The surface our binder covers belongs to KLLA0A02431p, a protein from the yeast Kluyveromyces. It has two characters. One part is helical and acidic, with glutamates beside a tyrosine and a phenylalanine. The other is a short strand with two more phenylalanines, where the backbone can also take hydrogen bonds. The binder is a small helical protein of 79 residues that lays its second and third helices, and the loop between them, over this patch. Structures and outcomes alike are computed, not measured, so experiments might show different effects on binding.

The target reads: MDIDWESAHHELLQFLIHEVKEYLSFDPNSTFYALALDIEFDHLRVSIALNTIAKHERILKQYYLGDETNSEEKFDIKYNTGDWEDGIFANKFLVDSETFDNFTRVASDEQVESVNAKFRATAWSVLKKFVDTNEYESIPKVRPFVAFVIDHDEEVEDALRLAKEAGTSEL

The design we start from reads: MTDEEALKEIIEEIKEEAKKSKDGKTITAKEVYFILRKYRLLGLGPLYDIADELAKFLHENKEEFKKWLEEEYGIKVVD

Co-folded model of the target and the binder:
Amino acid sequence: MDIDWESAHHELLQFLIHEVKEYLSFDPNSTFYALALDIEFDHLRVSIALNTIAKHERILKQYYLGDETNSEEKFDIKYNTGDWEDGIFANKFLVDSETFDNFTRVASDEQVESVNAKFRATAWSVLKKFVDTNEYESIPKVRPFVAFVIDHDEEVEDALRLAKEAGTSEL
Amino acid sequence: MTDEEALKEIIEEIKEEAKKSKDGKTITAKEVYFILRKYRLLGLGPLYDIADELAKFLHENKEEFKKWLEEEYGIKVVD
Repeated sequence: MDIDWESAHHELLQFLIHEVKEYLSFDPNSTFYALALDIEFDHLRVSIALNTIAKHERILKQYYLGDETNSEEKFDIKYNTGDWEDGIFANKFLVDSETFDNFTRVASDEQVESVNAKFRATAWSVLKKFVDTNEYESIPKVRPFVAFVIDHDEEVEDALRLAKEAGTSEL
Repeated sequence: MTDEEALKEIIEEIKEEAKKSKDGKTITAKEVYFILRKYRLLGLGPLYDIADELAKFLHENKEEFKKWLEEEYGIKVVD
């Protein structure tokens, strides 16, 4: 499986620009505290997610029925896209089903890890470019605002540390 | 599944949502977008492709989209 990572970077950046602009045109009254690129190795899926404090608070209330729980669980819920109410609004797949299935059928563990490492690096590189765009600036934000990449296998704390290092997190 | 079958399925869902309105045929552009988004969050296939085309049409040519949906399917789109 030969991926042109430079073309993938360009296509992903245009995907973010287009989808965020489109989403905001249909949700003009929301303000957001976080933007996530939710990534998954399966077909090299990149999802875009935005979340609001109001949605986060509804999820907390639903999970705990008004009871307090420890701050670690609340922090994990706040920045785990799987806990966001309708947070994901767009998907892009970098490979078609036939190409990916052929790759996974024959690839060694080292080949899989190599592709996954390049995929993760590309997602972060795209996010760093996106935060310099007018479309990112146009996102109505509650401060501190966080933009980050997260894989479902990552701890929230690790993803947010990487976002701070990338310069995309105000936390 | 064919592109025509995918279009029919998506239109049927928009029509079912419009039936909830007072006149039985009105839906907001936001509601149409959220229906299209649902299909655009599926895996690769005709539903994804058609929903993506329709969302682009709605976003880039909103008034033409509204006219098309009303003339072809009797669904009135409002803001």

In this parent sequence, the binder's Tyr33 and Leu58 reach the target's Phe26, Arg40 forms salt bridges with the target's Glu19 and Glu22, and Leu41 covers the strand around Phe89.

We begin on that strand with Arg37Phe/Leu44Asp. Arg37, on helix 2, lies against the target's Phe89, and Leu44, in the loop, against Phe93. This variant is a far poorer predicted binder, so the parent sequence stands. The model cannot place either new side chain reliably. Asp44 probably hurts, since it brings a charge to a greasy contact, but the two changes are not separated.

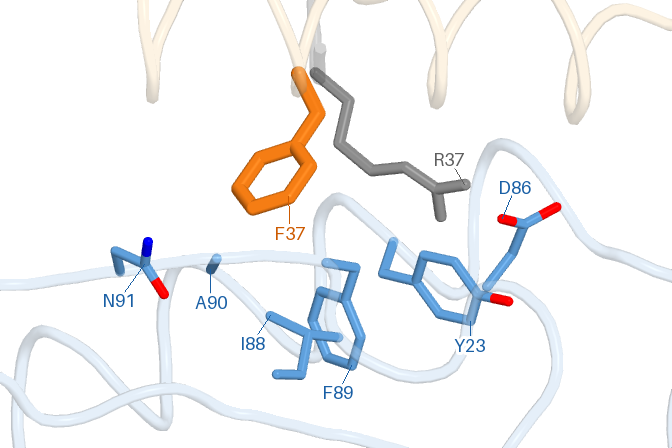
Arg37Phe on the binder, with the old side chain in gray, the new one in orange and target residues, including Phe89 and Asn91, in blue. Throughout, dashed lines are the polar contacts of just the one model drawn; the text follows the consensus of the predictions, so the two can differ.

Now helix 3, and His59Lys. His59 rests on the target's Glu22 and hydrogen-bonds to Ser25. With lysine there, the variant is a poorer predicted binder, and we keep histidine. Lys59 has no dependable position in the model. Lysine could in principle pair with Glu22, so the loss of the aromatic ring may matter more here.

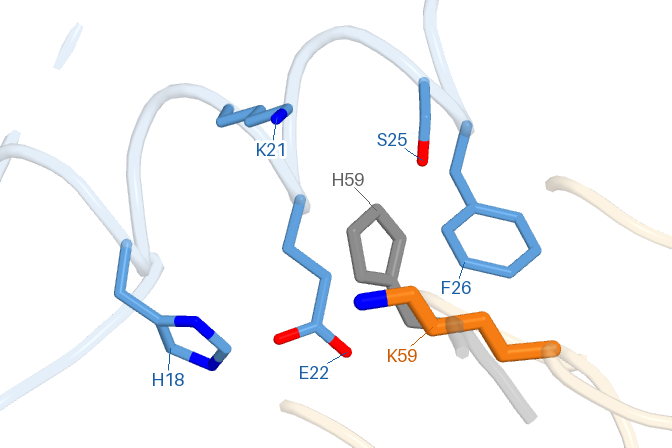
His59Lys on the binder, near the target's Glu22, Ser25 and Phe26.

Leu42Phe is next, on helix 2, where Leu42 makes only marginal contact with the target's Phe93. The variant is about as good a predicted binder as the parent sequence, which we retain. Phe42 finds no lasting contact. Elsewhere, Lys30 gains a salt bridge with the target's Asp27, while Leu44 leaves Phe93 and Tyr48 loses its hydrogen bond to the backbone of Asn91. Perhaps these shifts roughly cancel.

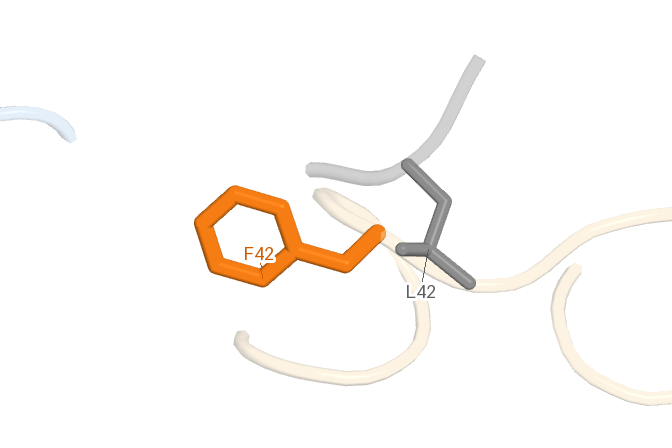
Leu42Phe on the binder, with no target residue close enough to be drawn.

Back to position 59, this time with His59Tyr, again replacing the histidine that touches Glu22 and Ser25. This is a far better predicted binder, and it becomes the parent sequence. Tyr59 touches the target's Glu22, Ser25 and also Phe26; the larger aromatic ring likely suits this mixed patch. Lys30 now pairs with Asp27 and Phe34 meets Tyr23, although Tyr48 loses its bond to Asn91.

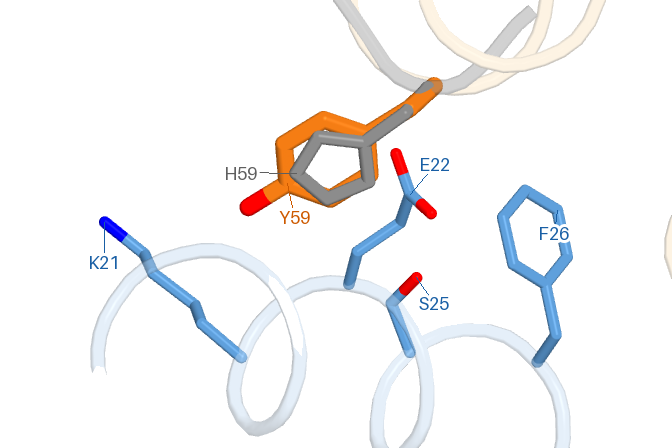
His59Tyr on the binder, near the target's Glu22, Ser25 and Phe26.

Three changes on helix 2 follow: Ala29Trp/Lys30His/Phe34Met. Ala29 grazes the target's Phe26, Lys30 pairs with Asp27, and Phe34 sits against Tyr23. Together they give a far poorer predicted binder, and none is kept. The model offers no trustworthy placement for them. Weakening the charge pair with Asp27 is one plausible cause, but the bundle hides which change matters.

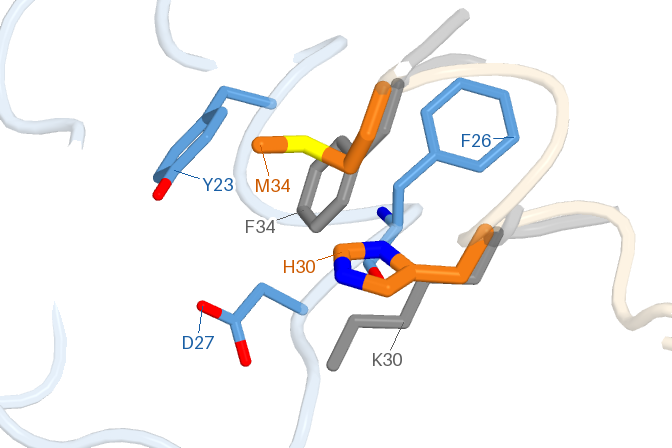
Lys30His and Phe34Met on the binder, near the target's Tyr23, Phe26 and Asp27.

Consider Arg40Tyr, which removes the arginine bridging the target's Glu19 and Glu22. The variant is a poorer predicted binder, and Arg40 stays. Tyr40 lies on Phe89, and its backbone hydrogen-bonds to Asn91. Arg37 picks up both glutamates, but Leu41 loses Ala90 and its own backbone bond to Asn91. Tyrosine carries no positive charge for the glutamates, and Arg37 apparently does not fully make up for that.

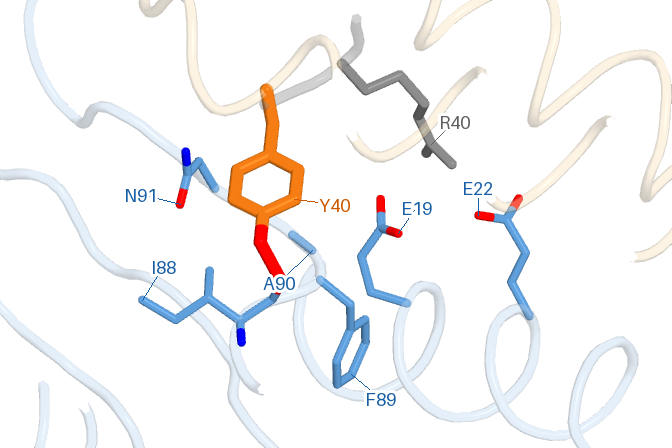
Arg40Tyr on the binder, near the target's Glu19, Glu22 and Phe89.

Lys30Arg/Arg40Glu/Leu58Ala touches three sites: the Asp27 salt bridge, the Glu19 and Glu22 salt bridges, and Leu58's contact with the target's Phe26. It is a far poorer predicted binder, and the parent sequence is unchanged. No new contacts can be read with confidence. Glu40 would set negative charge against negative charge, a likely contributor, though the other two changes may share the blame.

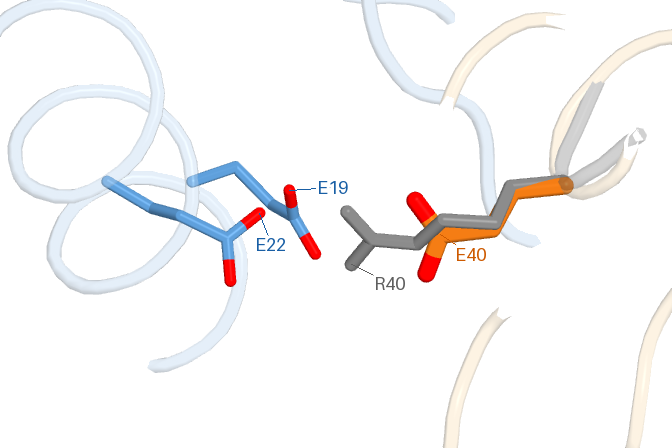
Arg40Glu on the binder, laid onto the earlier design's pose, near the target's Glu19 and Glu22.

Arg37Gln comes alone, at the arginine lying on the target's Phe89. As a predicted binder, this variant is level with the parent sequence, and arginine is retained. Gln37 hydrogen-bonds to the backbone of Phe89, while Lys30 and Phe34 add contacts around Asp27. Arg37 had no salt bridge here, which may be why losing its charge costs little.

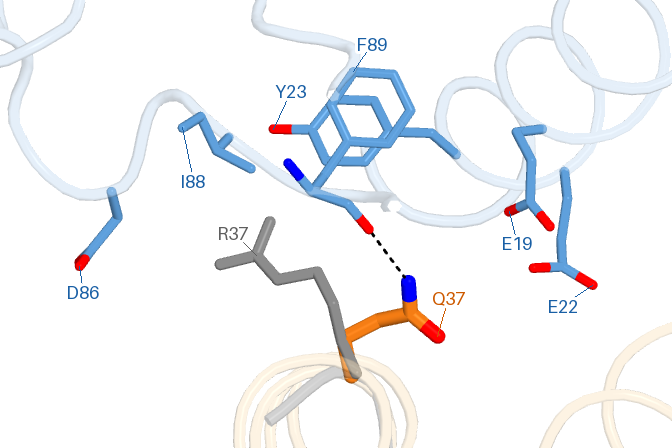
Arg37Gln on the binder, near the target's Tyr23, Asp86 and Phe89.

In Ala29Met/Arg40Ala/Tyr59His, Ala29 grazes the target's Phe26, Arg40 holds Glu19 and Glu22, and Tyr59 covers Glu22, Ser25 and Phe26. The result is a far poorer predicted binder, and we drop all three changes. The model settles on no reliable arrangement. Alanine cannot form Arg40's salt bridges, which probably counts, but this variant cannot apportion the loss.

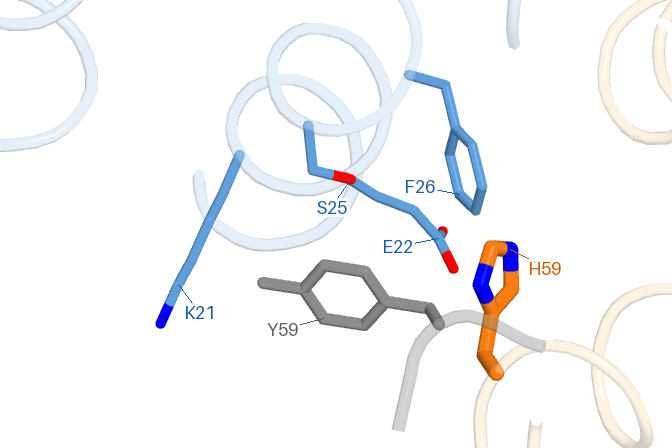
Tyr59His on the binder, near the target's Glu22, Ser25 and Phe26.

Helix 3 again, with Tyr48Arg/Ala55Ile. Tyr48 has no lasting contact in the current parent, and Ala55 only brushes the target's Glu22. The pair makes a far better predicted binder, and both changes carry forward. Ile55 now rests firmly on Glu22, while Arg48 shows no steady contact. Tyr33 loses Glu22 and Leu41 its backbone bond to Asn91. The bulkier Ile55 may help by covering more surface, but Arg48's share is unknown.

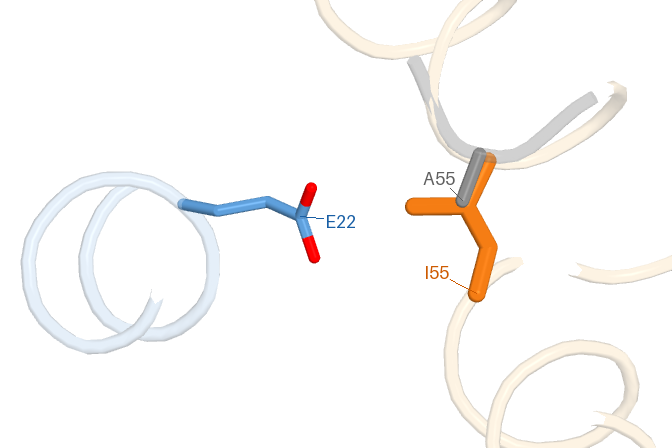
Ala55Ile on the binder, near the target's Glu22.

Val32Ala alters a helix 2 residue with no steady contact with the target. The variant is neither a better nor a poorer predicted binder, and valine remains. Ala32 makes no lasting contact either, which fits a position that plays little direct part in the interface.

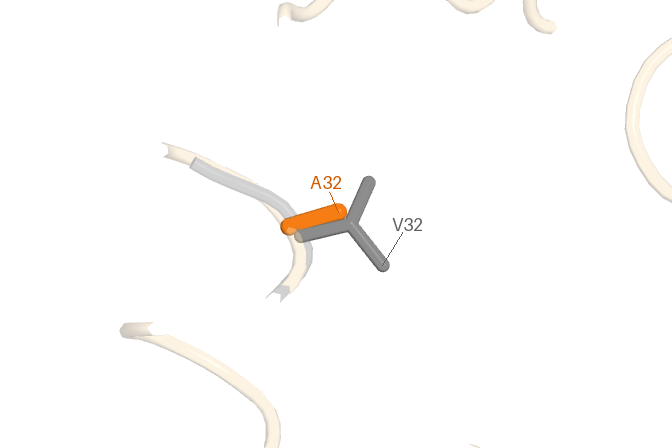
Val32Ala on the binder, with no target residue close enough to be drawn.

With Tyr33Phe/Arg37Gln/Ile55Val, we alter Tyr33 on the target's Tyr23 and Phe26, Arg37 on Phe89, and Ile55 on Glu22. This is a far poorer predicted binder, so the parent sequence holds. Yet Phe33 touches Glu22, Tyr23 and Phe26, Gln37 hydrogen-bonds to the backbone of Phe89, and Val55 still meets Glu22. These contacts do not explain the drop.

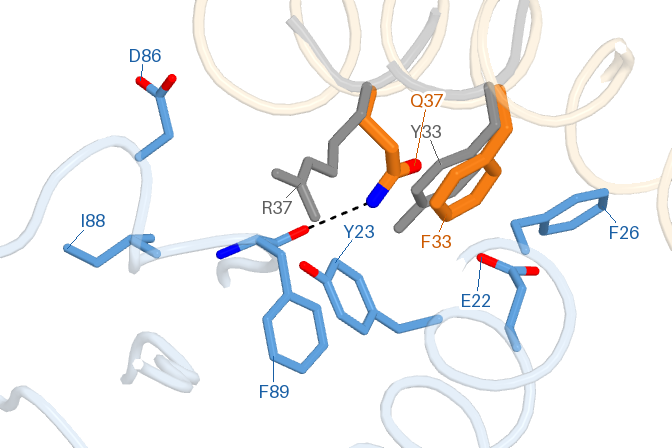
Tyr33Phe and Arg37Gln on the binder, near the target's Tyr23, Phe26 and Phe89.

Arg40Gln tests the residue bridging Glu19 and Glu22 by itself. It yields a far poorer predicted binder, and Arg40 is kept. Gln40 has no steady contact. Arg37 swings to a salt bridge with Glu19 but leaves Phe89, and Ile55 loses Glu22. Glutamine is polar but uncharged, so it cannot replace the salt bridges, the likeliest reason for the loss.

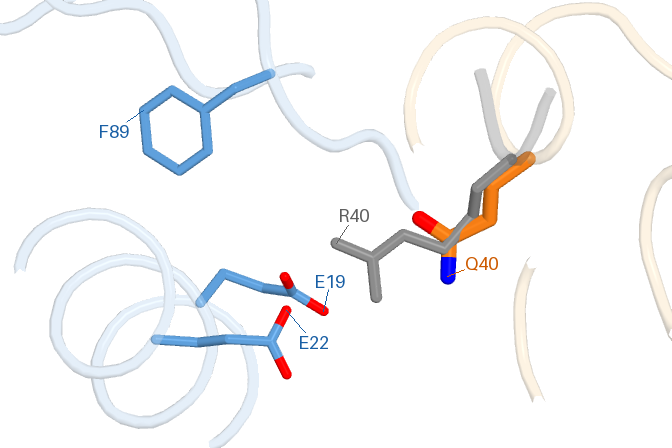
Arg40Gln on the binder, near the target's Glu19, Glu22 and Phe89.

Lys30His also stands alone, replacing the lysine that pairs with the target's Asp27. The variant is a far poorer predicted binder, and lysine stays. His30 hydrogen-bonds to the backbone of Phe26 instead, and Phe34 shifts from Tyr23 to Asp86. Losing the charge pair with Asp27 probably costs more than the new bond returns.

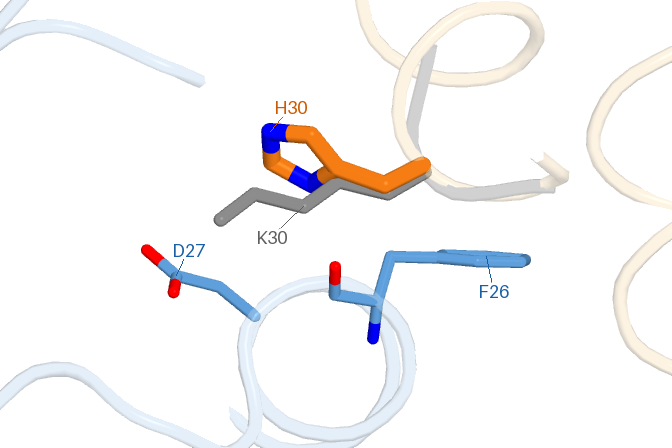
Lys30His on the binder, near the target's Phe26 and Asp27.

Lys30Gln/Tyr33His/Arg37Gln changes three neighbors on helix 2: the partner of Asp27, the ring on Tyr23 and Phe26, and the arginine on Phe89. It proves a far poorer predicted binder, and nothing carries over. The model gives no dependable view of the new side chains. Gln30 cannot keep the salt bridge, a probable factor, but the effects stay entangled.

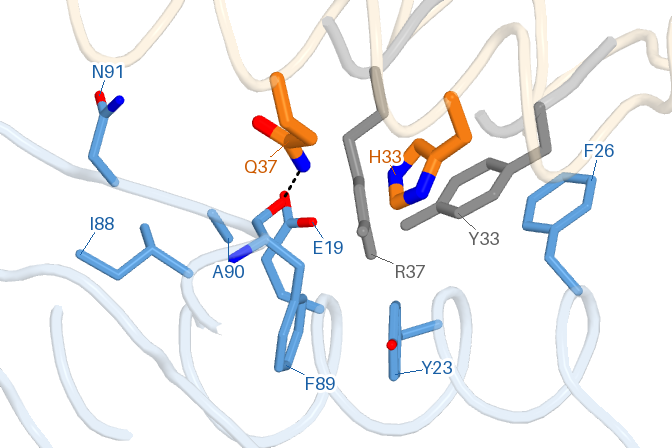
Tyr33His and Arg37Gln on the binder, near the target's Tyr23, Phe26 and Phe89.

Finally, Ile14Leu/Leu41Val/Gly43Asn. Only Leu41 meets the target here, against Ile88, Phe89 and Ala90; Ile14 and Gly43 have no steady contact. This is a better predicted binder, and all three changes enter the parent sequence. Val41 gives up Ala90, but its backbone hydrogen-bonds to Asn91. Tyr33 also reaches Glu22, Phe34 reaches Asp27, and Arg37 reaches Tyr23. The smaller valine may allow a closer fit, though credit belongs to the set.

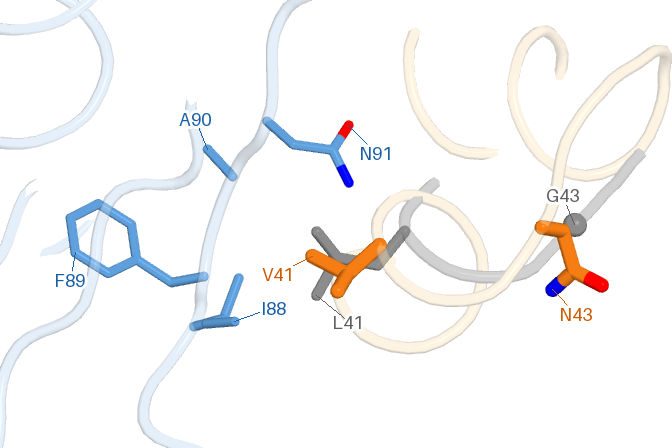
Leu41Val and Gly43Asn on the binder, near the target's Ile88, Phe89 and Asn91.

That last variant is the best overall, and a far better predicted binder than the starting design. It reads: MTDEEALKEIIEELKEEAKKSKDGKTITAKEVYFILRKYRVLNLGPLRDIADELIKFLYENKEEFKKWLEEEYGIKVVD

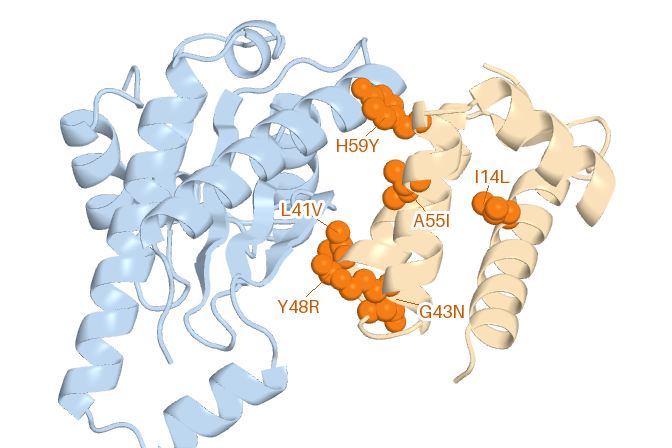
The whole final complex, with the target in pale blue, the binder in pale orange and the side chains that differ from the start as orange spheres.

So what does this target want from a binder? The predictions favor positive charge facing its acidic patch. Arg40 answers Glu19 and Glu22, and neither tyrosine nor glutamine replaces it; glutamate and alanine appear only in poorer bundles. Lys30 answers Asp27, and histidine alone does badly there, while arginine and glutamine were never tried singly.

At position 59, facing Glu22, Ser25 and Phe26, a large aromatic that can also hydrogen-bond looks best: tyrosine beats histidine, and lysine falls below it. Tyr33 and Phe34 add rings around Tyr23 and Phe26, but their replacements came only in groups, so their individual worth is uncertain.

On the strand, the final model places Val41 on Ile88 and Phe89, Leu44 on Phe93, and Arg48 on Phe93 and Asn91. Greasy side chains seem right at 41 and 44, and a bulky one at 55 beside Glu22, though each of those changes had company. Position 37 is more forgiving, since glutamine alone matches arginine.

What to avoid, then, is giving up the positive charges at 30 and 40, and, more tentatively, placing acidic residues against the glutamates or the phenylalanines.